Biochemist: The target is a DUF3572 domain-containing protein from Alphaproteobacteria, or possibly one domain of it.

Target sequence: MKAEEAETIAIRALAFIASDPEALNGFLRMTGIAPETLAPRAGDPEILGGVLDFLLGNESRLLAFSESEGLDPRLPAAARRALPGADIGDEWSGA

Starting nanobody: EVQLVESGGGVVQPGGSLRLSCVASRITSRPLIVAWYRQTPGNQRDWLATIIGDSVTFYADSVKGRFTVSRDNAKNTVYLQMNSLRPEDTALYYCRDQVRDYWGQGTLVTVSS

Structure prediction before any mutation:
Amino acid sequence: MKAEEAETIAIRALAFIASDPEALNGFLRMTGIAPETLAPRAGDPEILGGVLDFLLGNESRLLAFSESEGLDPRLPAAARRALPGADIGDEWSGA
Amino acid sequence: EVQLVESGGGVVQPGGSLRLSCVASRITSRPLIVAWYRQTPGNQRDWLATIIGDSVTFYADSVKGRFTVSRDNAKNTVYLQMNSLRPEDTALYYCRDQVRDYWGQGTLVTVSS
């Protein structure tokens, strides 16, 4: 999956979450992001990665998002892997 | 690649309204997160509003209730509707692709009696 496609999926996920107050609050609590700083940072790779992580951590929400967007429910996970910081536990010293 | 062009700026009296346009010139990769900024002489650019996807919008407190961001996907255009304009709204207004950090060249808005 190309980075542009992954960014698009992550942005659509952000819009889906932000349109639902309960989901938005859950995301803000999970990430610790102040509500007033989310919008000017919305395109940051860390924000987009965090949105997909939040989505992938809840199967019901993942399926609802995928149905709403007409997407294969496996694409959000593929998009997460294509974004920077996907697997922070495997840091490469030569990278 | 995305190119952004702002238009719709001009001179307007206090209390007036103006609608700015931000046109993206690429048909296959429209910017999905578009922000509006403005810059006054001697100051840094101030964030005003962001639209995420088709309709999810956020506003700075200074413009909330007076400015509205909307999008027309068929035209690859994002609008900034500015109502109840005041002299302090005089600025150069920019749109920005917030993901790729592309900026338009700006459109000047002057609010004076």

Where does the nanobody sit?

Structural biologist: On a mostly helical site around target residues Glu4 to Ser19 and Ala39 to Gly43. Numbering runs sequentially along each chain, without an antibody scheme. All structures and binding outcomes here are computed, not measured.

Biochemist: What do the binder swaps p.Pro31Leu and p.Ser55Arg do?

Structural biologist: Neither Pro31 in CDR1 nor Ser55 in CDR2 steadily touches the target. The candidate ranks higher and becomes the parent for further swaps. The new residues make no lasting contact either, and binder Arg100 loses its salt bridge to target Glu4, so contacts don't explain the gain.

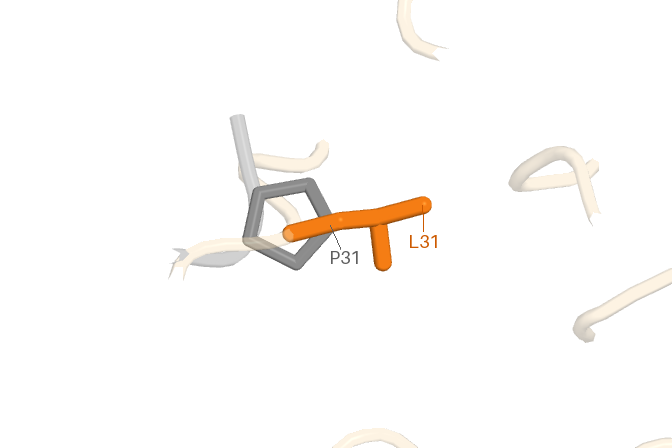
The p.Pro31Leu swap, old side chain gray and new orange, with no target residue (otherwise blue) near enough to draw. These views use one predicted model apiece and draw its polar contacts as dashes; only those that persist from model to model count as bonds in the text.

Biochemist: And p.Ile52Trp?

Structural biologist: Ile52 in CDR2 rests against target Leu14, Ala15 and Ala42. The swap is predicted to weaken binding greatly. No reliable pose emerges; the indole is probably too bulky here.

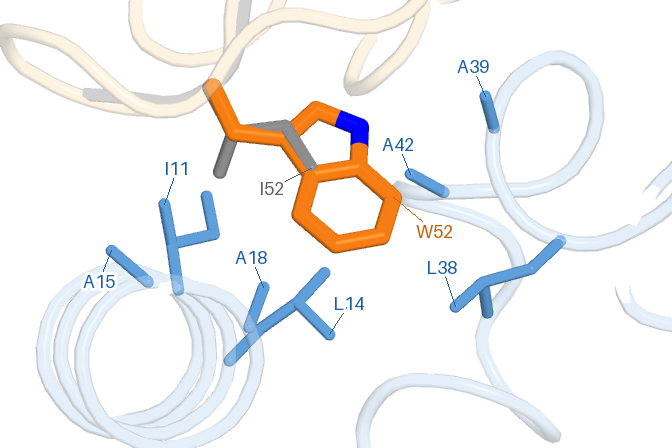
The p.Ile52Trp swap overlaid on the parent's pose, near target Leu14, Ala15 and Ala42.

Biochemist: What about p.Gln98Leu with p.Arg100Ile, in CDR3?

Structural biologist: Gln98 hydrogen-bonds to the target backbone at Ala39 and Ala42 and touches Pro40, while Arg100 pairs with target Glu7. The candidate ranks far lower and cannot be placed confidently. Aliphatic side chains cannot make those polar bonds, a likely cause, though either swap could be responsible.

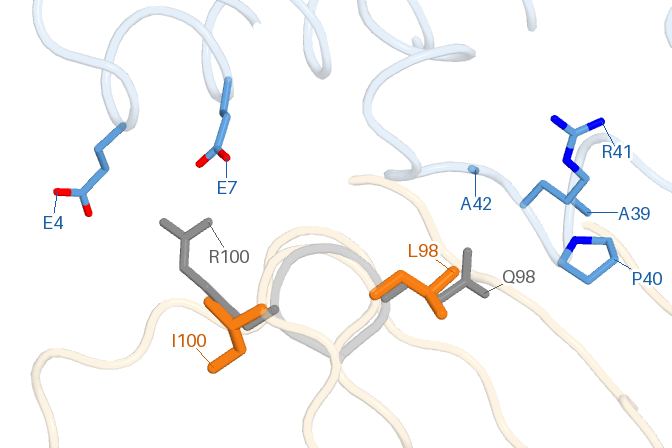
The p.Gln98Leu and p.Arg100Ile swaps on the parent's pose, near target Glu4, Glu7, Ala39 and Ala42.

Biochemist: How do p.Thr50Lys and p.Phe58Met fare?

Structural biologist: Both original CDR2 residues touch target Ala39, and Phe58 also reaches target Ala18. The calculation strongly disfavors the pair, giving no trustworthy pose. Burying a charge or losing the ring's packing could explain it.

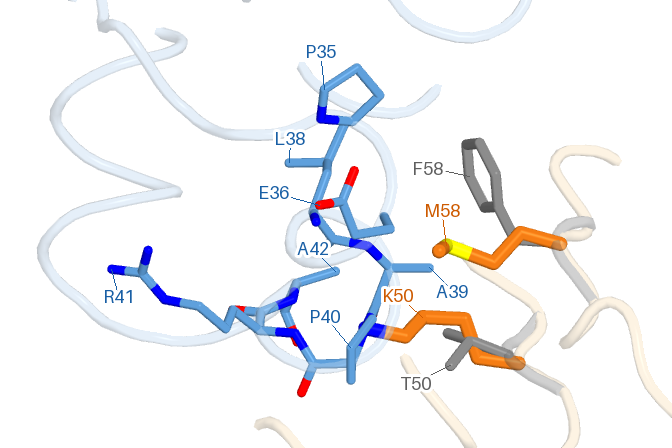
The p.Thr50Lys and p.Phe58Met swaps on the parent's pose, near target Leu38, Ala39 and Pro40.

Biochemist: And p.Val56Tyr with p.Phe58Val?

Structural biologist: Val56 covers target Ala15, beside the alanines that binder Phe58 meets. Affinity is expected to fall sharply. The pose is uncertain; perhaps exchanging large and small side chains spoils the fit.

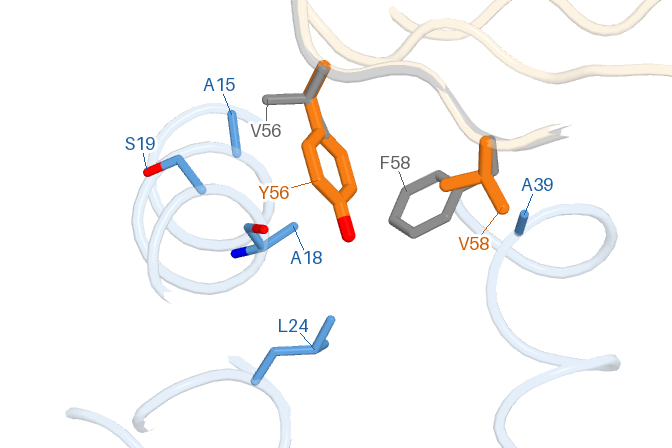
The p.Val56Tyr and p.Phe58Val swaps on the parent's pose, near target Ala15, Ala18 and Ala39.

Biochemist: What happens with p.Thr28Ser, p.Val34Tyr and p.Gly53Leu?

Structural biologist: None of the old residues has a steady target contact. The modelled interaction gets stronger, making this the parent. Leu53 in CDR2 now lies against target Ile11 and Arg12, while Ser28 and Tyr34 in CDR1 stay unengaged. Binder Arg55 gains a salt bridge to target Glu69, and binder Ile52 leaves target Ala42. Leucine's added nonpolar packing plausibly helps, but the swaps come together.

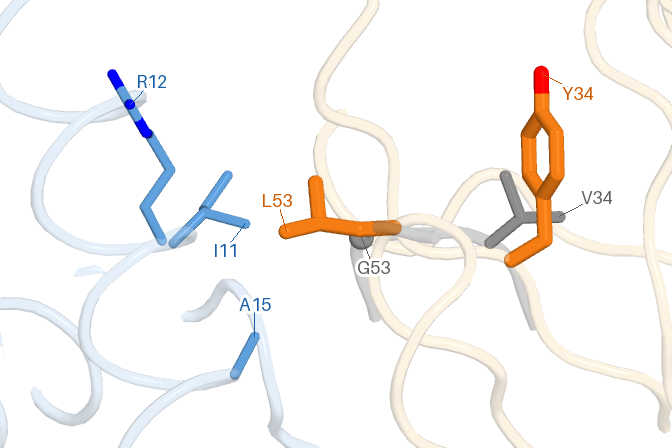
The p.Gly53Leu and p.Val34Tyr swaps, with target Ile11, Arg12 and Ala15.

Biochemist: And p.Ile52Leu, p.Leu53Glu and p.Val56Ile together?

Structural biologist: Ile52 contacts target Leu14 and Ala15; Leu53, target Ile11 and Arg12; Val56, target Ala15, Ala18 and Ser19. This candidate ranks much lower. Leu52 keeps the same partners, Ile56 loses Ala18, and Glu53 only grazes its two. A carboxylate probably suits Ile11 poorly, even with an arginine nearby, although the other swaps may contribute.

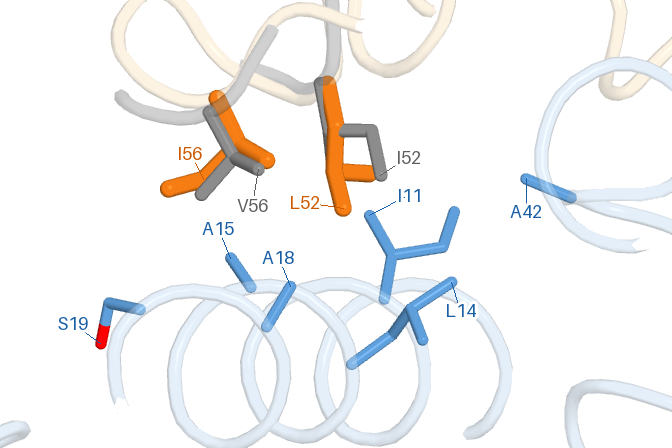
The p.Ile52Leu and p.Val56Ile swaps, with target Leu14, Ala15, Ala18 and Ser19.

Biochemist: What of the reversions p.Ser28Thr, p.Leu31Pro and p.Arg55Ser?

Structural biologist: Only Arg55 engages the target, through Glu69. Predicted binding is essentially unchanged, and the parent stays. None of the restored residues holds a contact, so that salt bridge seems dispensable. This points to binder Tyr34, Leu53 or both for the preceding gain.

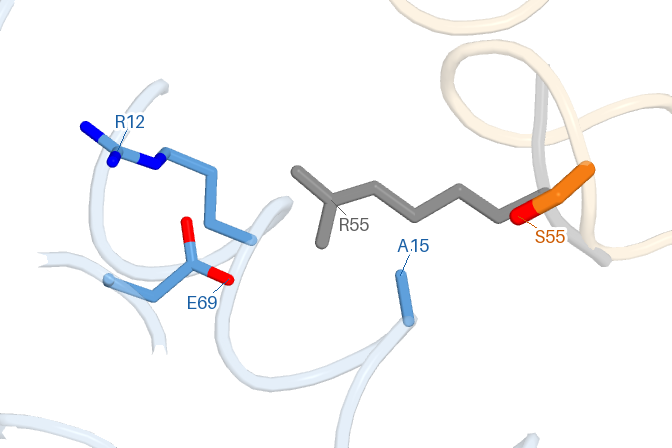
The p.Arg55Ser swap, with target Arg12, Ala15 and Glu69.

Biochemist: And p.Leu53His alone?

Structural biologist: Leu53 sits against target Ile11 and Arg12. The swap is expected to reduce affinity substantially. Histidine retains only Ile11. Its polar ring probably matches Ile11 and the aliphatic stem of Arg12 less well than leucine does.

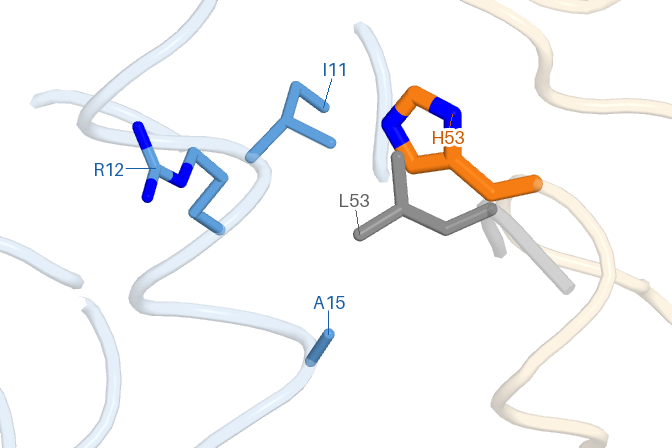
The p.Leu53His swap, with target Ile11, Arg12 and Ala15.

Biochemist: What does p.Leu31Tyr do?

Structural biologist: Leu31 has no stable target partner. The candidate ranks about level, so leucine stays. Tyrosine finds no partner either, which may be why.

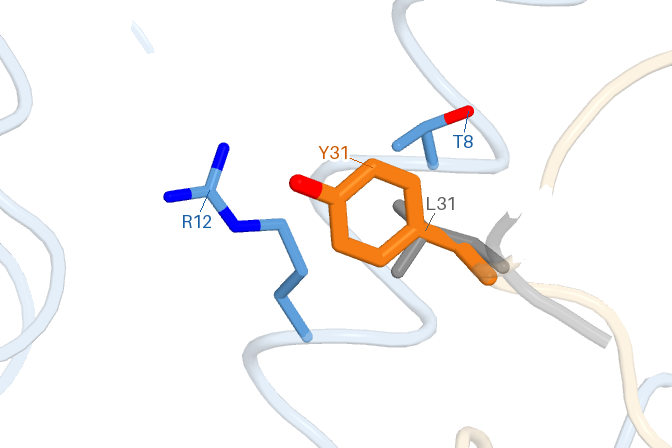
The p.Leu31Tyr swap, with target Thr8 and Arg12.

Biochemist: And p.Leu31Val?

Structural biologist: It replaces the same unengaged leucine. The calculation favors it, and it becomes the parent. Valine also lacks steady target contact, so the interface offers no explanation.

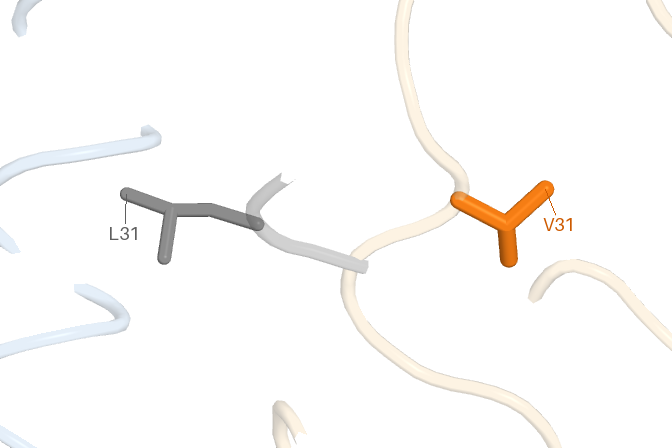
The p.Leu31Val swap, with the old binder overlaid on the new pose and no target residue close enough to draw.

Biochemist: How about p.Ile33Thr, p.Leu53Tyr and p.Arg55Phe?

Structural biologist: Ile33 in CDR1 spans target Ile11 and Ala42. Leu53 covers target Ile11 and Arg12, and Arg55 pairs with target Glu69 near the like-charged Arg12. The modelled interaction gets much weaker, with no dependable pose. Disturbed packing around Ile11 is plausible, but no single swap can be blamed.

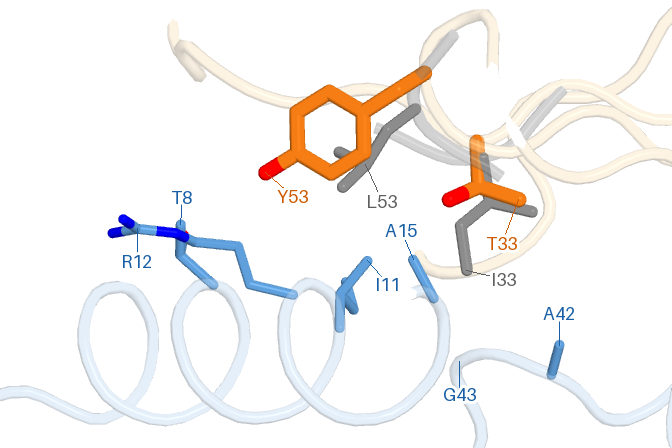
The p.Leu53Tyr and p.Ile33Thr swaps on the parent's pose, near target Ile11, Arg12 and Ala42.

Biochemist: And p.Ile52Val?

Structural biologist: In this parent, Ile52 touches target Leu14. The ranking hardly moves, and isoleucine is retained. Valine keeps that contact, suggesting that a slightly smaller aliphatic residue suffices.

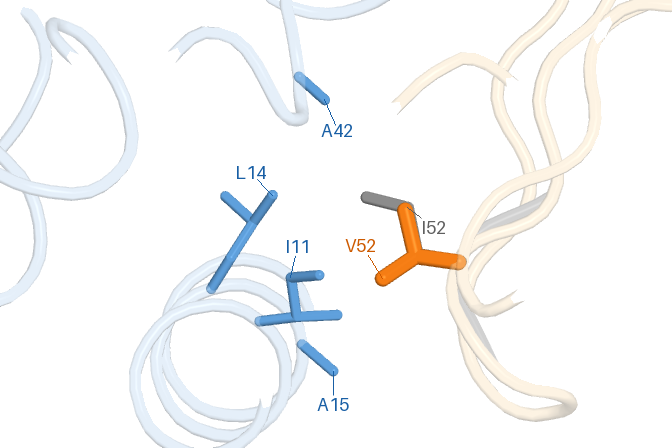
The p.Ile52Val swap, with target Ile11, Leu14, Ala15 and Ala42.

Biochemist: What comes of p.Leu32Phe with p.Val56Trp?

Structural biologist: Leu32 in CDR1 meets target Thr8 and Ile11; Val56 meets target Ala15 and Ala18. Binding is predicted to weaken markedly. Phe32 merely brushes Ile11, and Trp56 trades Ala15 for target Leu24. Binder Thr50 gains packing with target Ala39, and binder Gln98 a hydrogen bond to target Pro40's backbone, but these apparently cannot offset poorly fitting rings.

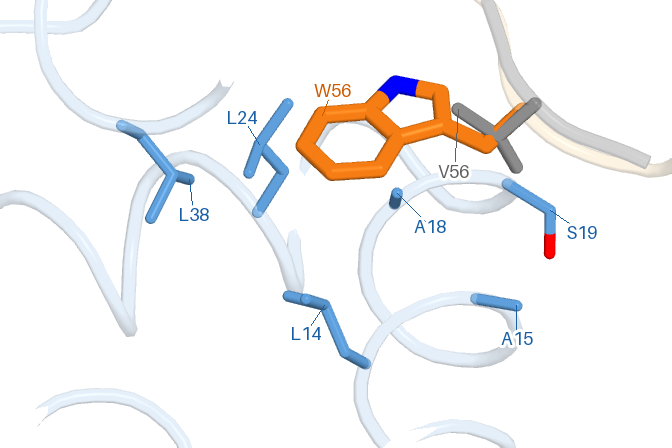
The p.Val56Trp swap, with target Ala15, Ala18 and Leu24.

Biochemist: And p.Leu32Val with p.Ile33Gln?

Structural biologist: Both old residues touch target Ile11, with Leu32 also on target Thr8 and Ile33 on target Ala42. The pair is heavily disfavored by the calculation. Val32 loses Thr8, and Gln33 loses Ile11 while hydrogen-bonding to Ala42's backbone. Binder Gln98 shifts a backbone bond from target Ala42 to Pro40. The lost packing likely outweighs the new bonds.

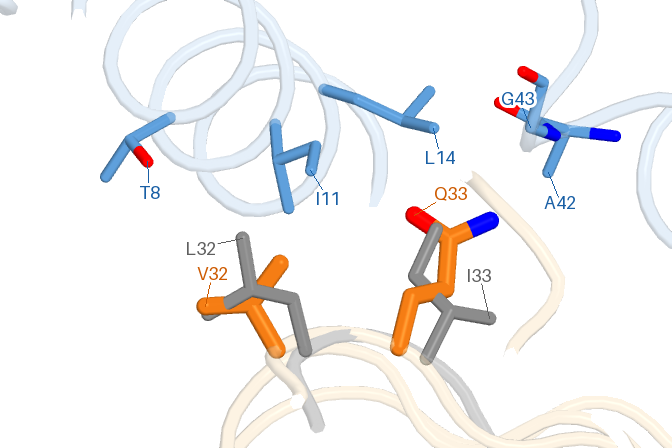
The p.Ile33Gln and p.Leu32Val swaps, with target Thr8, Ile11 and Ala42.

Biochemist: What about p.Leu32Ile with p.Arg96Asn?

Structural biologist: Leu32 contacts target Thr8 and Ile11, while Arg96 in CDR3 skims target Pro40. The candidate ranks lower. Ile32 keeps only Ile11 and Asn96 has no steady contact, though binder Thr50 gains a hydrogen bond to target Ala39's backbone. Every replacement of Leu32 loses Thr8, hinting that leucine's shape matters, but none comes alone.

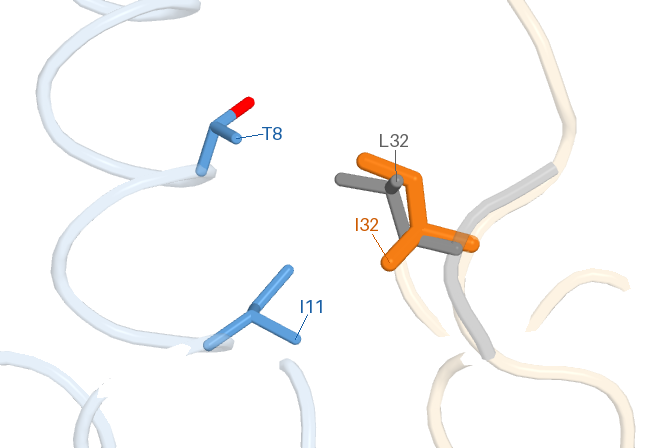
The p.Leu32Ile swap, with target Thr8 and Ile11.

Biochemist: Which design is best overall?

Structural biologist: The one carrying p.Thr28Ser, p.Pro31Val, p.Val34Tyr, p.Gly53Leu and p.Ser55Arg. It ranks far above the start, with a confidently predicted interface.

Its sequence: EVQLVESGGGVVQPGGSLRLSCVASRISSRVLIYAWYRQTPGNQRDWLATIILDRVTFYADSVKGRFTVSRDNAKNTVYLQMNSLRPEDTALYYCRDQVRDYWGQGTLVTVSS

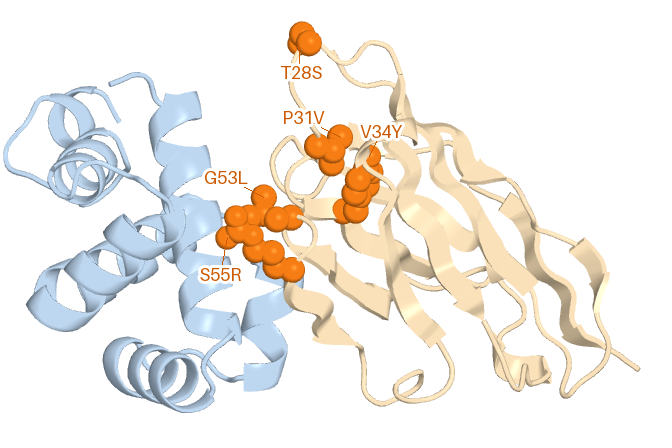
The final complex, target pale blue and binder pale orange, with side chains that differ from the start as orange spheres.

Biochemist: So what does this target want from a binder?

Structural biologist: The predictions favor medium-sized aliphatic side chains on its nonpolar helical face: binder Leu32, Ile33 and Leu53 around target Ile11, isoleucine or valine at 52 against target Leu14, and Val56 over target Ala15 and Ala18. Binder Phe58 and framework Trp47 add aromatic packing at target Ala39. They also favor keeping binder Gln98 for backbone hydrogen bonds and Arg100 for target Glu4 and Glu7. Binder Val31 is preferred for unclear reasons, while the bridge to target Glu69 looks optional.

They disfavor tryptophan at binder position 52 and histidine at 53. Judging less certainly from combined swaps, they also argue against adding bulky rings, charges or polar groups within the nonpolar patch, or making the polar CDR3 contacts hydrophobic.